Designing a minibinder against a bacterial 8-oxo-dGTP diphosphatase

A tryptophan sits in a loop of our target, a bacterial 8-oxo-dGTP diphosphatase, and our starting minibinder meets it through its backbone rather than its ring. Everything here, structures and binding effects alike, is computed rather than measured, and may be mistaken.

Here is the target: MKKEINVVGAVLVKENKILCCQRGPGRSLAYLWEFPGGKIEVGETKIDALARELKEELKISVSIEKNEFAFCRFDYDFGVVHLTTFICHLIDGEPELTEHIAIKWLEPKDIGELDWETADLPTVSKIVQEGIR

And here is the 87-residue starting binder: MTVTYDIPKNPDESAAEALRALGFSPDDPGAIIFLRQAMKQFQHPAEEGISAKLEFYLNAKTEDGKIRERYLRFYIDPDGRFRIEVE

Co-folded model of the target and the binder:
């Protein structure tokens, strides 16, 4: 029986642009782009986990829309990853690089030019297709 | 009712063919980006620890011109064969 891994990610919106973060060296899938986020810990809701991860990784506070934006299930050798993404809006702070090597703010029409981590592609596809509200 | 597509070695040349074979319009910009990048990354899954499947709902233009929600499974088997299923 494979391990289940629940992950959340942020479609962080500011002025019709979306924050894109680049993975650093020494990680699997190094240099690919991703939405910021992380694993849900014991006792956390998805929204609580996402707020915590954004504070830890980027030193920001956000409002998080309750409706899930996109979902994927990705079955790796090491476990089954369930990624849920949410639209977020910046309340306080400016993104700081702690774990990522770069960030970019891009409009929906431009995010497809980046090389994305595979689990984030359903979210990217939806953004390009639908835009953000 | 599933349609299955085997991913070729050169996915950049094949994304439009894949979309059409799976019943999507090759002009849908989100779906083309998804397939192109996903197929590229799955060319070397063992080196990256990926022998996995990706499942999600995709809202994309189908061949009749309407936006429809479809459930996709993008997966690789132990032999490294890449496949996409749509329901």
């Amino acid at each position: 029986m494979k391990k289940e891994i629940n992950v959340v990610g942020a479609v962080l919106v500011k002025e019709n642009k979306i924050l894109c973060c680049q993975r650093g060296p020494g990680r699997s899938l190094a240099y690919l782009w991703e939405f910021p986020g992380g694993k849900i810990e014991v006792g956390e809701t998805k929204i609580d986990a996402l707020a915590r991860e954004l504070k830890e990784e980027l030193k920001i506070s956000v409002s998080i829309e309750k409706n899930e934006f996109a979902f994927c299930r990705f079955d790796y050798d090491f476990g089954v990853v369930h990624l849920t993404t949410f639209i977020c809006h910046l309340i306080d702070g400016e993104p700081e690089l702690t774990e990522h090597i770069a960030i970019k703010w891009l409009e929906p029409k431009d995010i497809g030019e980046l090389d994305w981590e595979t689990a984030d592609l359903p979210t990217v596809s939806k953004i390009v297709q639908e835009g953000i509200r | 009712m599933t349609v299955t597509y085997d991913i070729p070695k050169n996915p950049d040349e094949s994304a439009a063919e894949a979309l059409r074979a799976l019943g999507f319009s090759p002009d849908d910009p989100g779906a083309i980006i998804f397939l192109r990048q996903a197929m590229k990354q799955f060319q070397h899954p063992a080196e990256e620890g990926i022998s996995a499947k990706l499942e999600f709902y995709l809202n994309a233009k189908t061949e009749d011109g309407k936006i429809r929600e479809r459930y996709l499974r993008f997966y690789i088997d132990p032999d490294g064969r890449f496949r996409i299923e749509v329901e």

The binder's second helix lies against the target's helical surface, reaching that tryptophan, W116. Its second strand pairs with the target's strand at R73 and D75. We compare each step with the reference, the best design so far.

We begin with F34L+S51H, which is predicted to bind far better. On the helix, leucine keeps phenylalanine's contacts with the target's L121 and P122 and adds S125, while the neighboring binder A31 gains a backbone hydrogen bond to S125. In the loop, histidine gives up serine's hydrogen bond to the target's D77. Perhaps the smaller leucine lets the helix settle, but we cannot divide the credit. Both mutations enter the reference.

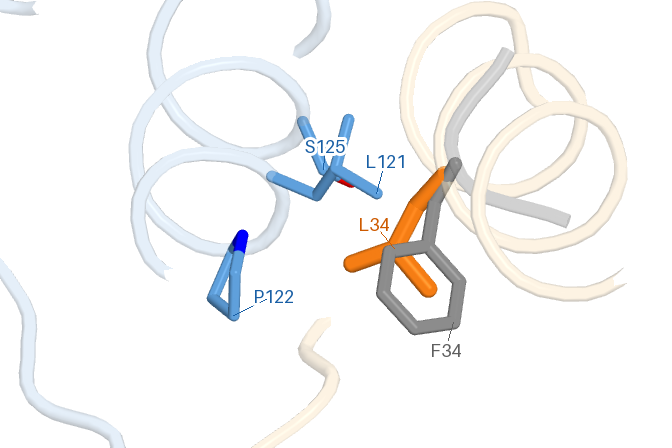
F34L beside the target's L121, P122 and S125, with the old side chain gray, the new one orange and target residues blue. Here and below, any dashes link polar atoms that lie close in one sampled model; the text goes by what most predictions agree on, which may be fewer bonds.

Next, Q37M underperforms in silico. This helix glutamine hydrogen-bonds to the target's backbone at G112, L114 and W116. Methionine fills similar space and still touches L121, but it has no amide, so it probably leaves those backbone groups without a partner.

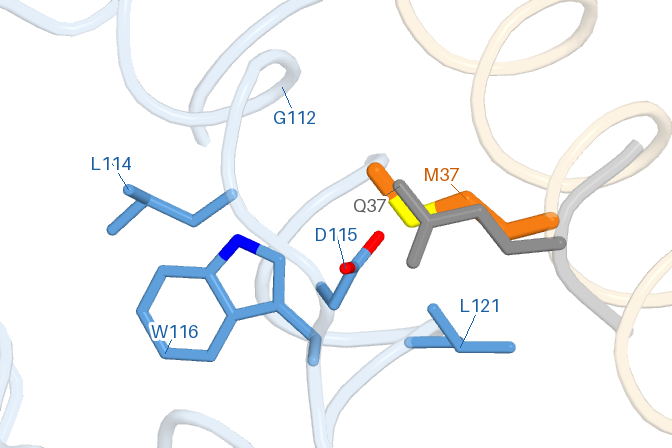
Q37M with the target's G112, L114, D115, W116 and L121.

The calculation strongly disfavors A38H+L58T. In the reference, A38 on the helix only grazes the target's L121, and L58 on the strand grazes S125. The variant yields no reliable bound structure, so whether histidine crowds the interface or threonine weakens the fold remains open.

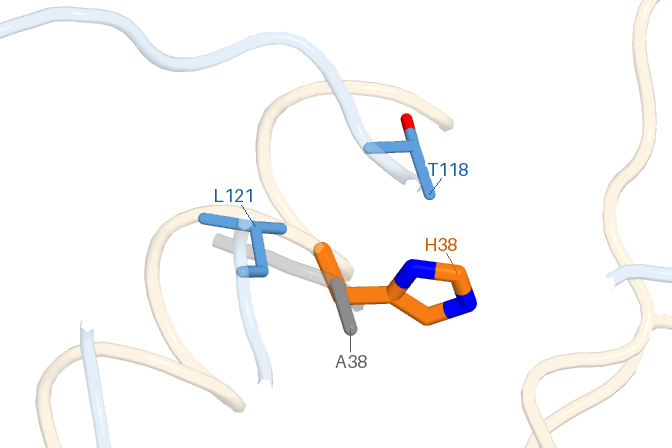
A38H near the target's T118 and L121.

A52I+F56L is far inferior by the score. Isoleucine in the loop now leans on the target's D77, and leucine on the strand keeps phenylalanine's contacts with C72 and P122. Elsewhere, the binder's L54 loses C72 and its Q37 loses the bond to G112. The interface may have shifted, through either mutation or both.

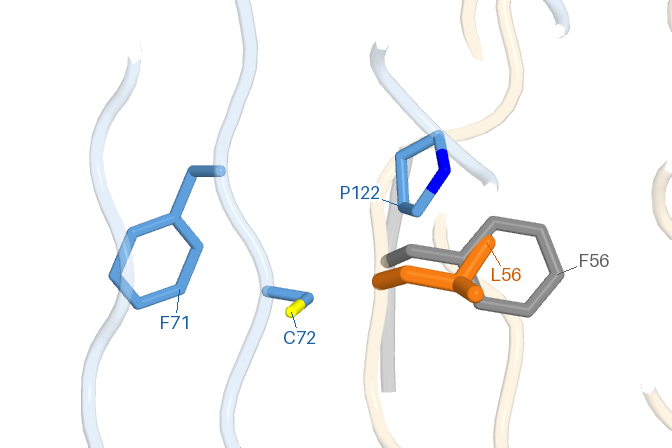
F56L with the target's F71, C72 and P122.

Back on the helix, Q41V is computed to be highly unfavorable. Glutamine hydrogen-bonds to the target's T118 and to the backbone of W116. Valine, short and nonpolar, hardly reaches T118, which suggests that this position needs both length and a polar tip.

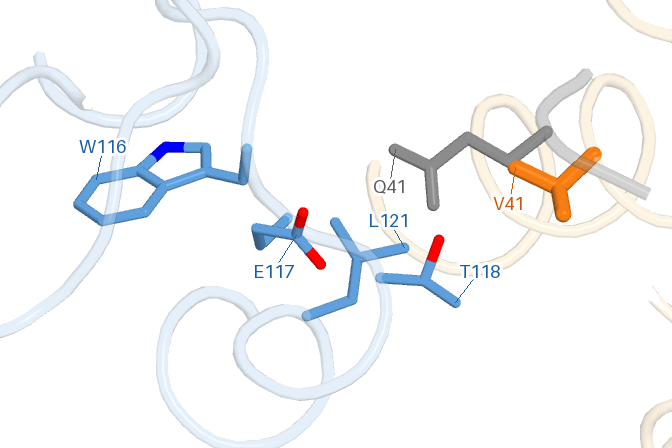
Q41V with the target's W116, E117, T118 and L121.

G49M+I76V outperforms the reference in silico. Where the loop glycine had no lasting contact, methionine rests against the target's F74 and T118, and the binder's H51 gains a hydrogen bond to D77. The binder's position 76, on its third strand, stays off the target. A flexible hydrophobic chain against an aromatic ring is a plausible explanation, though neither mutation is tested alone. We carry both forward.

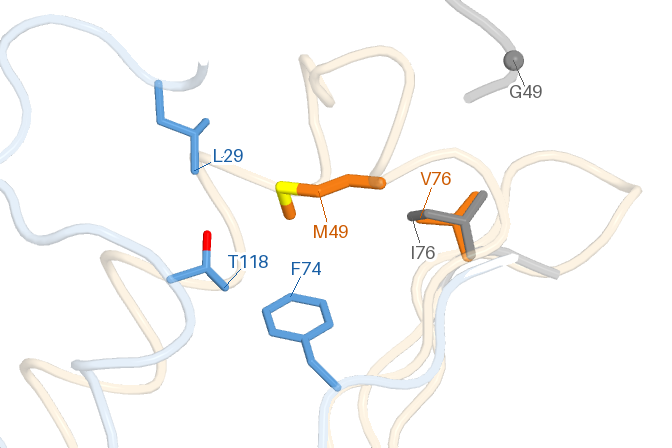
G49M+I76V, with the old binder overlaid on the new pose and the target's L29, F74 and T118 drawn.

With E55L, the design is predicted to bind much worse. Leucine preserves the strand's backbone pairing with the target's R73 and still lies against that arginine, but the salt bridge is gone, and the binder's A52 loses touch with F74. The negative charge seems to matter.

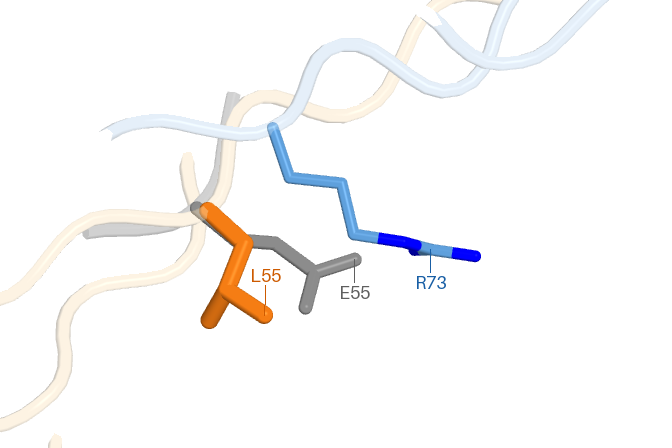
E55L opposite the target's R73.

A31G makes essentially no difference to the score. Glycine, early in the helix, loses the backbone hydrogen bond to the target's S125, while the binder's F42 picks up F74. These changes may offset each other, and the reference keeps alanine.

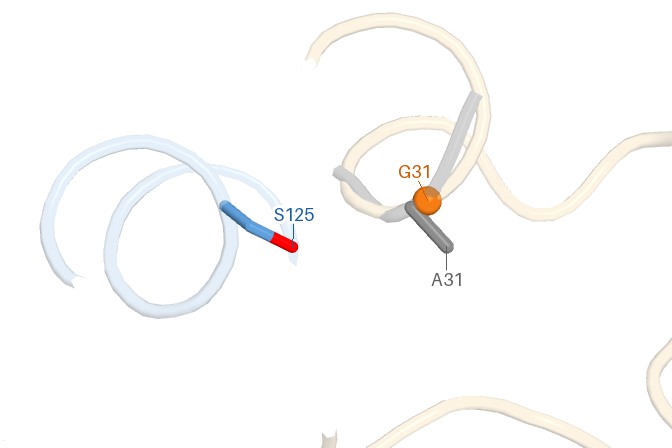
A31G near the target's S125.

Now K53T+F56N, both on the pairing strand, is strongly disfavored by the calculation. In the reference, K53 pairs through its backbone with the target's D75, and F56 covers C72 and P122. The variant has no trustworthy docked arrangement. Replacing a hydrophobic ring with a small amide is a natural suspect, but this step cannot separate the mutations.

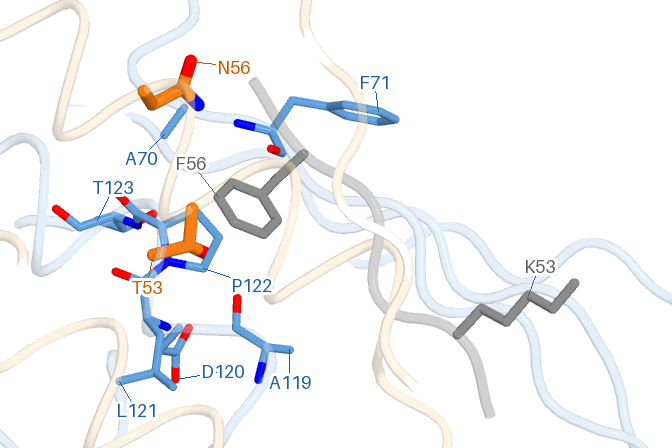
K53T+F56N overlaid on the earlier design's pose, with target residues including F71, L121 and P122.

G30H underperforms by a wide margin in silico. Histidine keeps glycine's backbone bond to the target's S125, adds hydrogen bonds to S125 and Q129, and touches V128. But look at its binder neighbors: D28 loses Q129, P29 loses V128 and A31 loses S125. The ring probably props the start of the helix away from the target, so its new contacts displace existing ones.

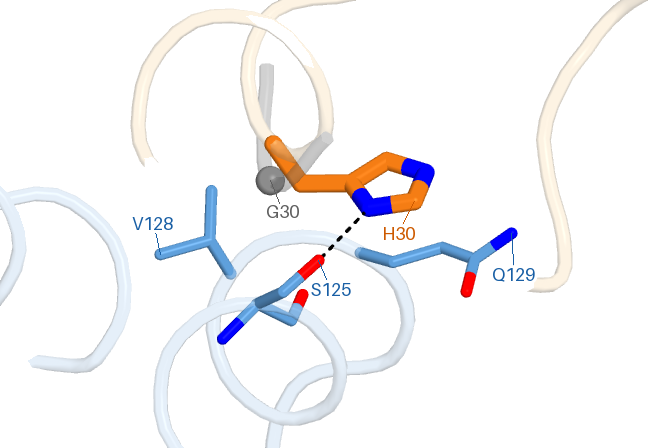
G30H among the target's S125, V128 and Q129.

I50M+H51S comes out about level by the score. In this loop, serine hydrogen-bonds to the target's D77 as histidine did, and the backbones of binder residues 48, 50 and 51 now bond to D77 too. The extra bonds bring no predicted gain, and the reference stands.

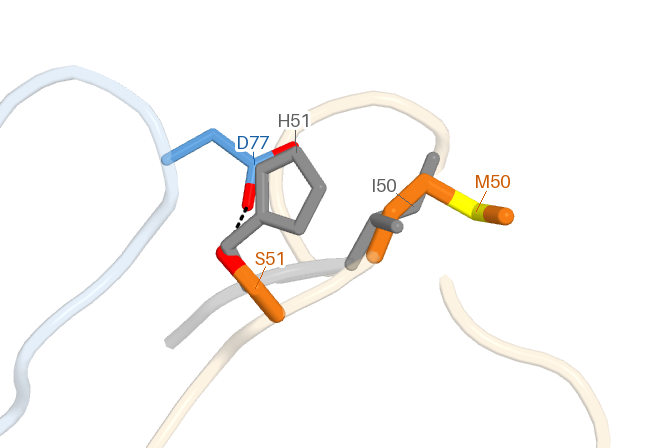
I50M+H51S beside the target's D77.

P11S is computed to be favorable. Neither proline nor serine at this loop position makes lasting contact with the target, so the contacts offer no explanation. An effect on the binder's own fold is conceivable. Serine joins the reference.

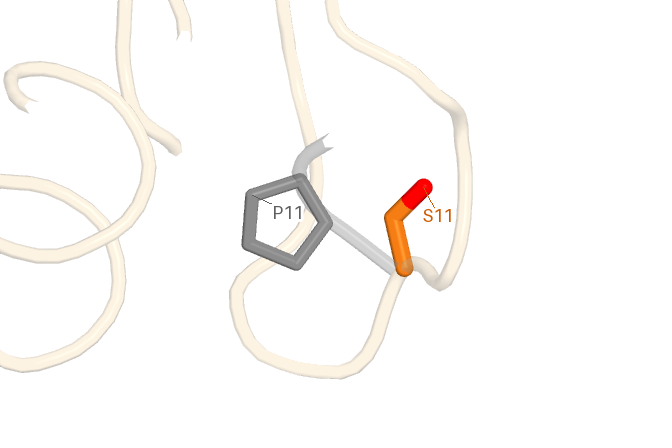
P11S, with the old binder overlaid on the new pose and no target residue close enough to draw.

On its own, F56N is predicted to bind far worse. Asparagine still touches the target's P122 but loses C72, and the binder's A31 loses its bond to S125. This nonpolar patch appears to need a large hydrophobic partner, and F56N could be enough to account for the earlier result with K53T+F56N.

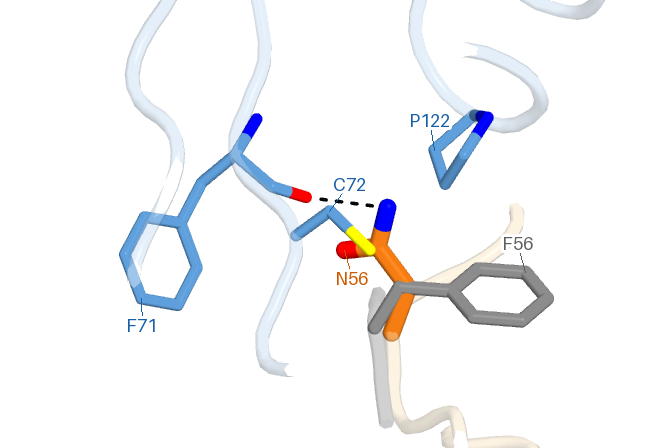
F56N with the target's F71, C72 and P122.

Q37F+K53N proves greatly inferior by the score. On the strand, asparagine maintains the backbone pairing with the target's D75. On the helix, phenylalanine touches L121 but forfeits glutamine's hydrogen bonds, and the binder's D28 and N59 both let go of Q129. That echoes Q37M, although K53N may contribute.

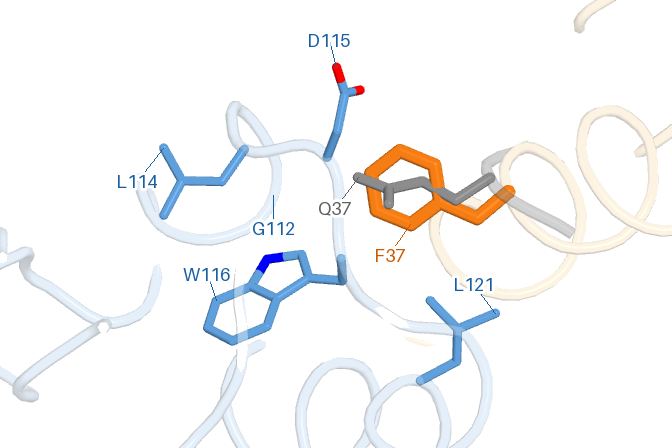
Q37F with the target's G112, L114, D115, W116 and L121.

The calculation heavily disfavors A38T+K53T. Threonine 38 only skims the target's T118 and L121, threonine 53 still pairs with D75, and the binder's H51 loses its hydrogen bond to D77. Those small changes hardly explain so large a drop. Threonine's branched side chain may sit poorly in the helix, but the mutations are not separated.

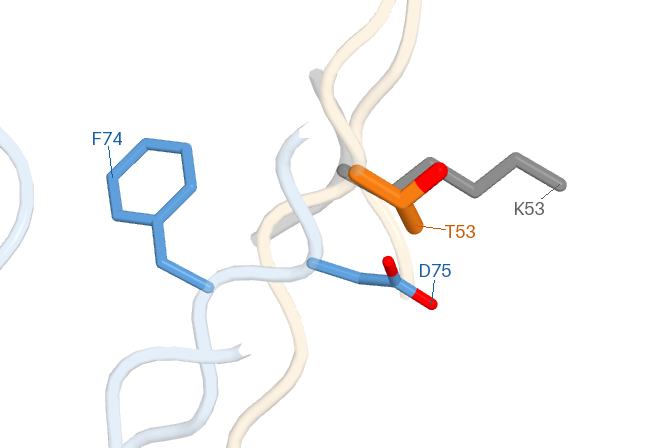
K53T beside the target's F74 and D75.

A52D, in the loop, is computed to be very unfavorable. Alanine nestles against the target's F74 and Y76. Aspartate keeps F74, loses Y76 and brings a negative charge close to D77, while the binder's H51 loses its hold on that residue. Charge repulsion is the likely cause.

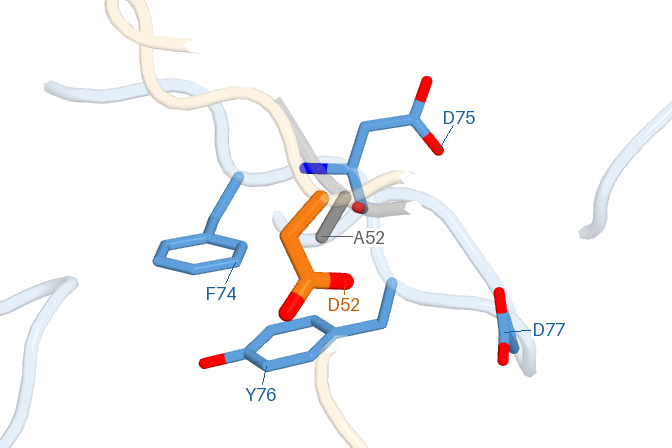
A52D with the target's F74, D75, Y76 and D77.

E48K+K61Y is predicted to bind worse. The loop lysine keeps glutamate's contact with the target's L29, adds Y76 and F78, and forms a salt bridge with E117, but it also approaches the positive R23. Tyrosine on the strand settles against Q129, which the old lysine only brushed. Repulsion from R23 might outweigh these gains, though either mutation could be responsible.

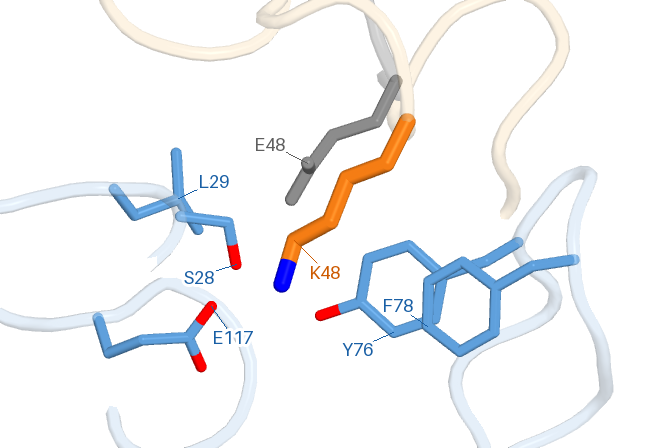
E48K with the target's S28, L29, Y76, F78 and E117.

A16R+E63S also underperforms in silico. Position 16 is on the binder's first helix and position 63 is in a loop. Neither holds contact with the target before or after, so the interface does not tell us why.

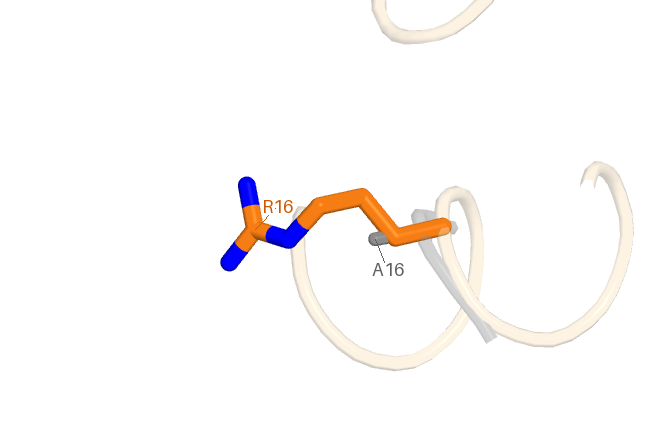
A16R, with no target residue near enough to draw.

H51S+K53T is inferior by the score. Serine makes a backbone hydrogen bond to the target's D77 but lacks histidine's close fit against it, and threonine preserves the pairing with D75. Since H51S was neutral alongside I50M, we might suspect the loss of lysine near an acidic stretch, but K53T is never tested alone.

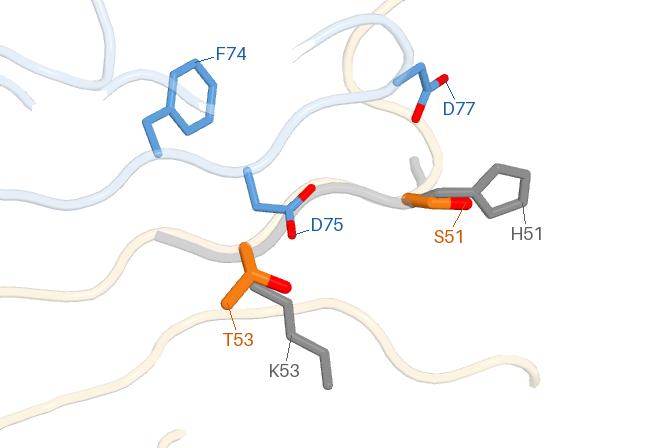
H51S+K53T with the target's F74, D75 and D77.

Our best design therefore carries P11S+F34L+G49M+S51H+I76V. It is predicted to bind far better than the starting binder, with a confidently modelled interface.

Its sequence is: MTVTYDIPKNSDESAAEALRALGFSPDDPGAIILLRQAMKQFQHPAEEMIHAKLEFYLNAKTEDGKIRERYLRFYVDPDGRFRIEVE

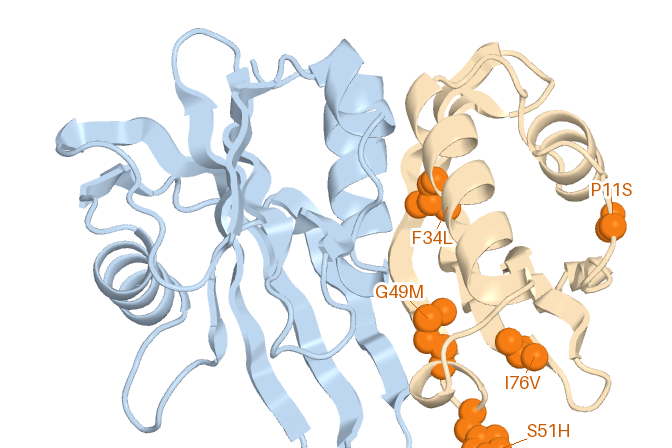
The whole final complex, with the target pale blue, the binder pale orange and side chains that differ from the start as orange spheres.

So what does this target want? On the binder's helix, the predictions favor glutamines at 37 and 41, whose amides meet the target's backbone around W116 and the nearby T118. They favor glycine at 30, where the helix passes close to S125, and hydrophobic residues at 33 and 34 against V128 and L121. On the pairing strand, they favor an acidic residue at 55 opposite R73, and L54 and F56 over the patch formed by C72, F74 and P122. In the loop, they favor a small, uncharged residue at 52 and a hydrogen-bonding partner for D77 at 51. Leucine 34 and methionine 49 each arrive with another mutation, and the methionine's contacts are not evident in the final model, so their individual value is uncertain.

The predictions argue against hydrophobic replacements for the glutamines or for E55, bulk at 30, a small polar residue at 56 and negative charge beside D77. More tentatively, they favor keeping A38 and K53, whose replacements are tested only in pairs. And as G30H shows, added contacts can accompany worse predicted binding when the neighbors lose theirs.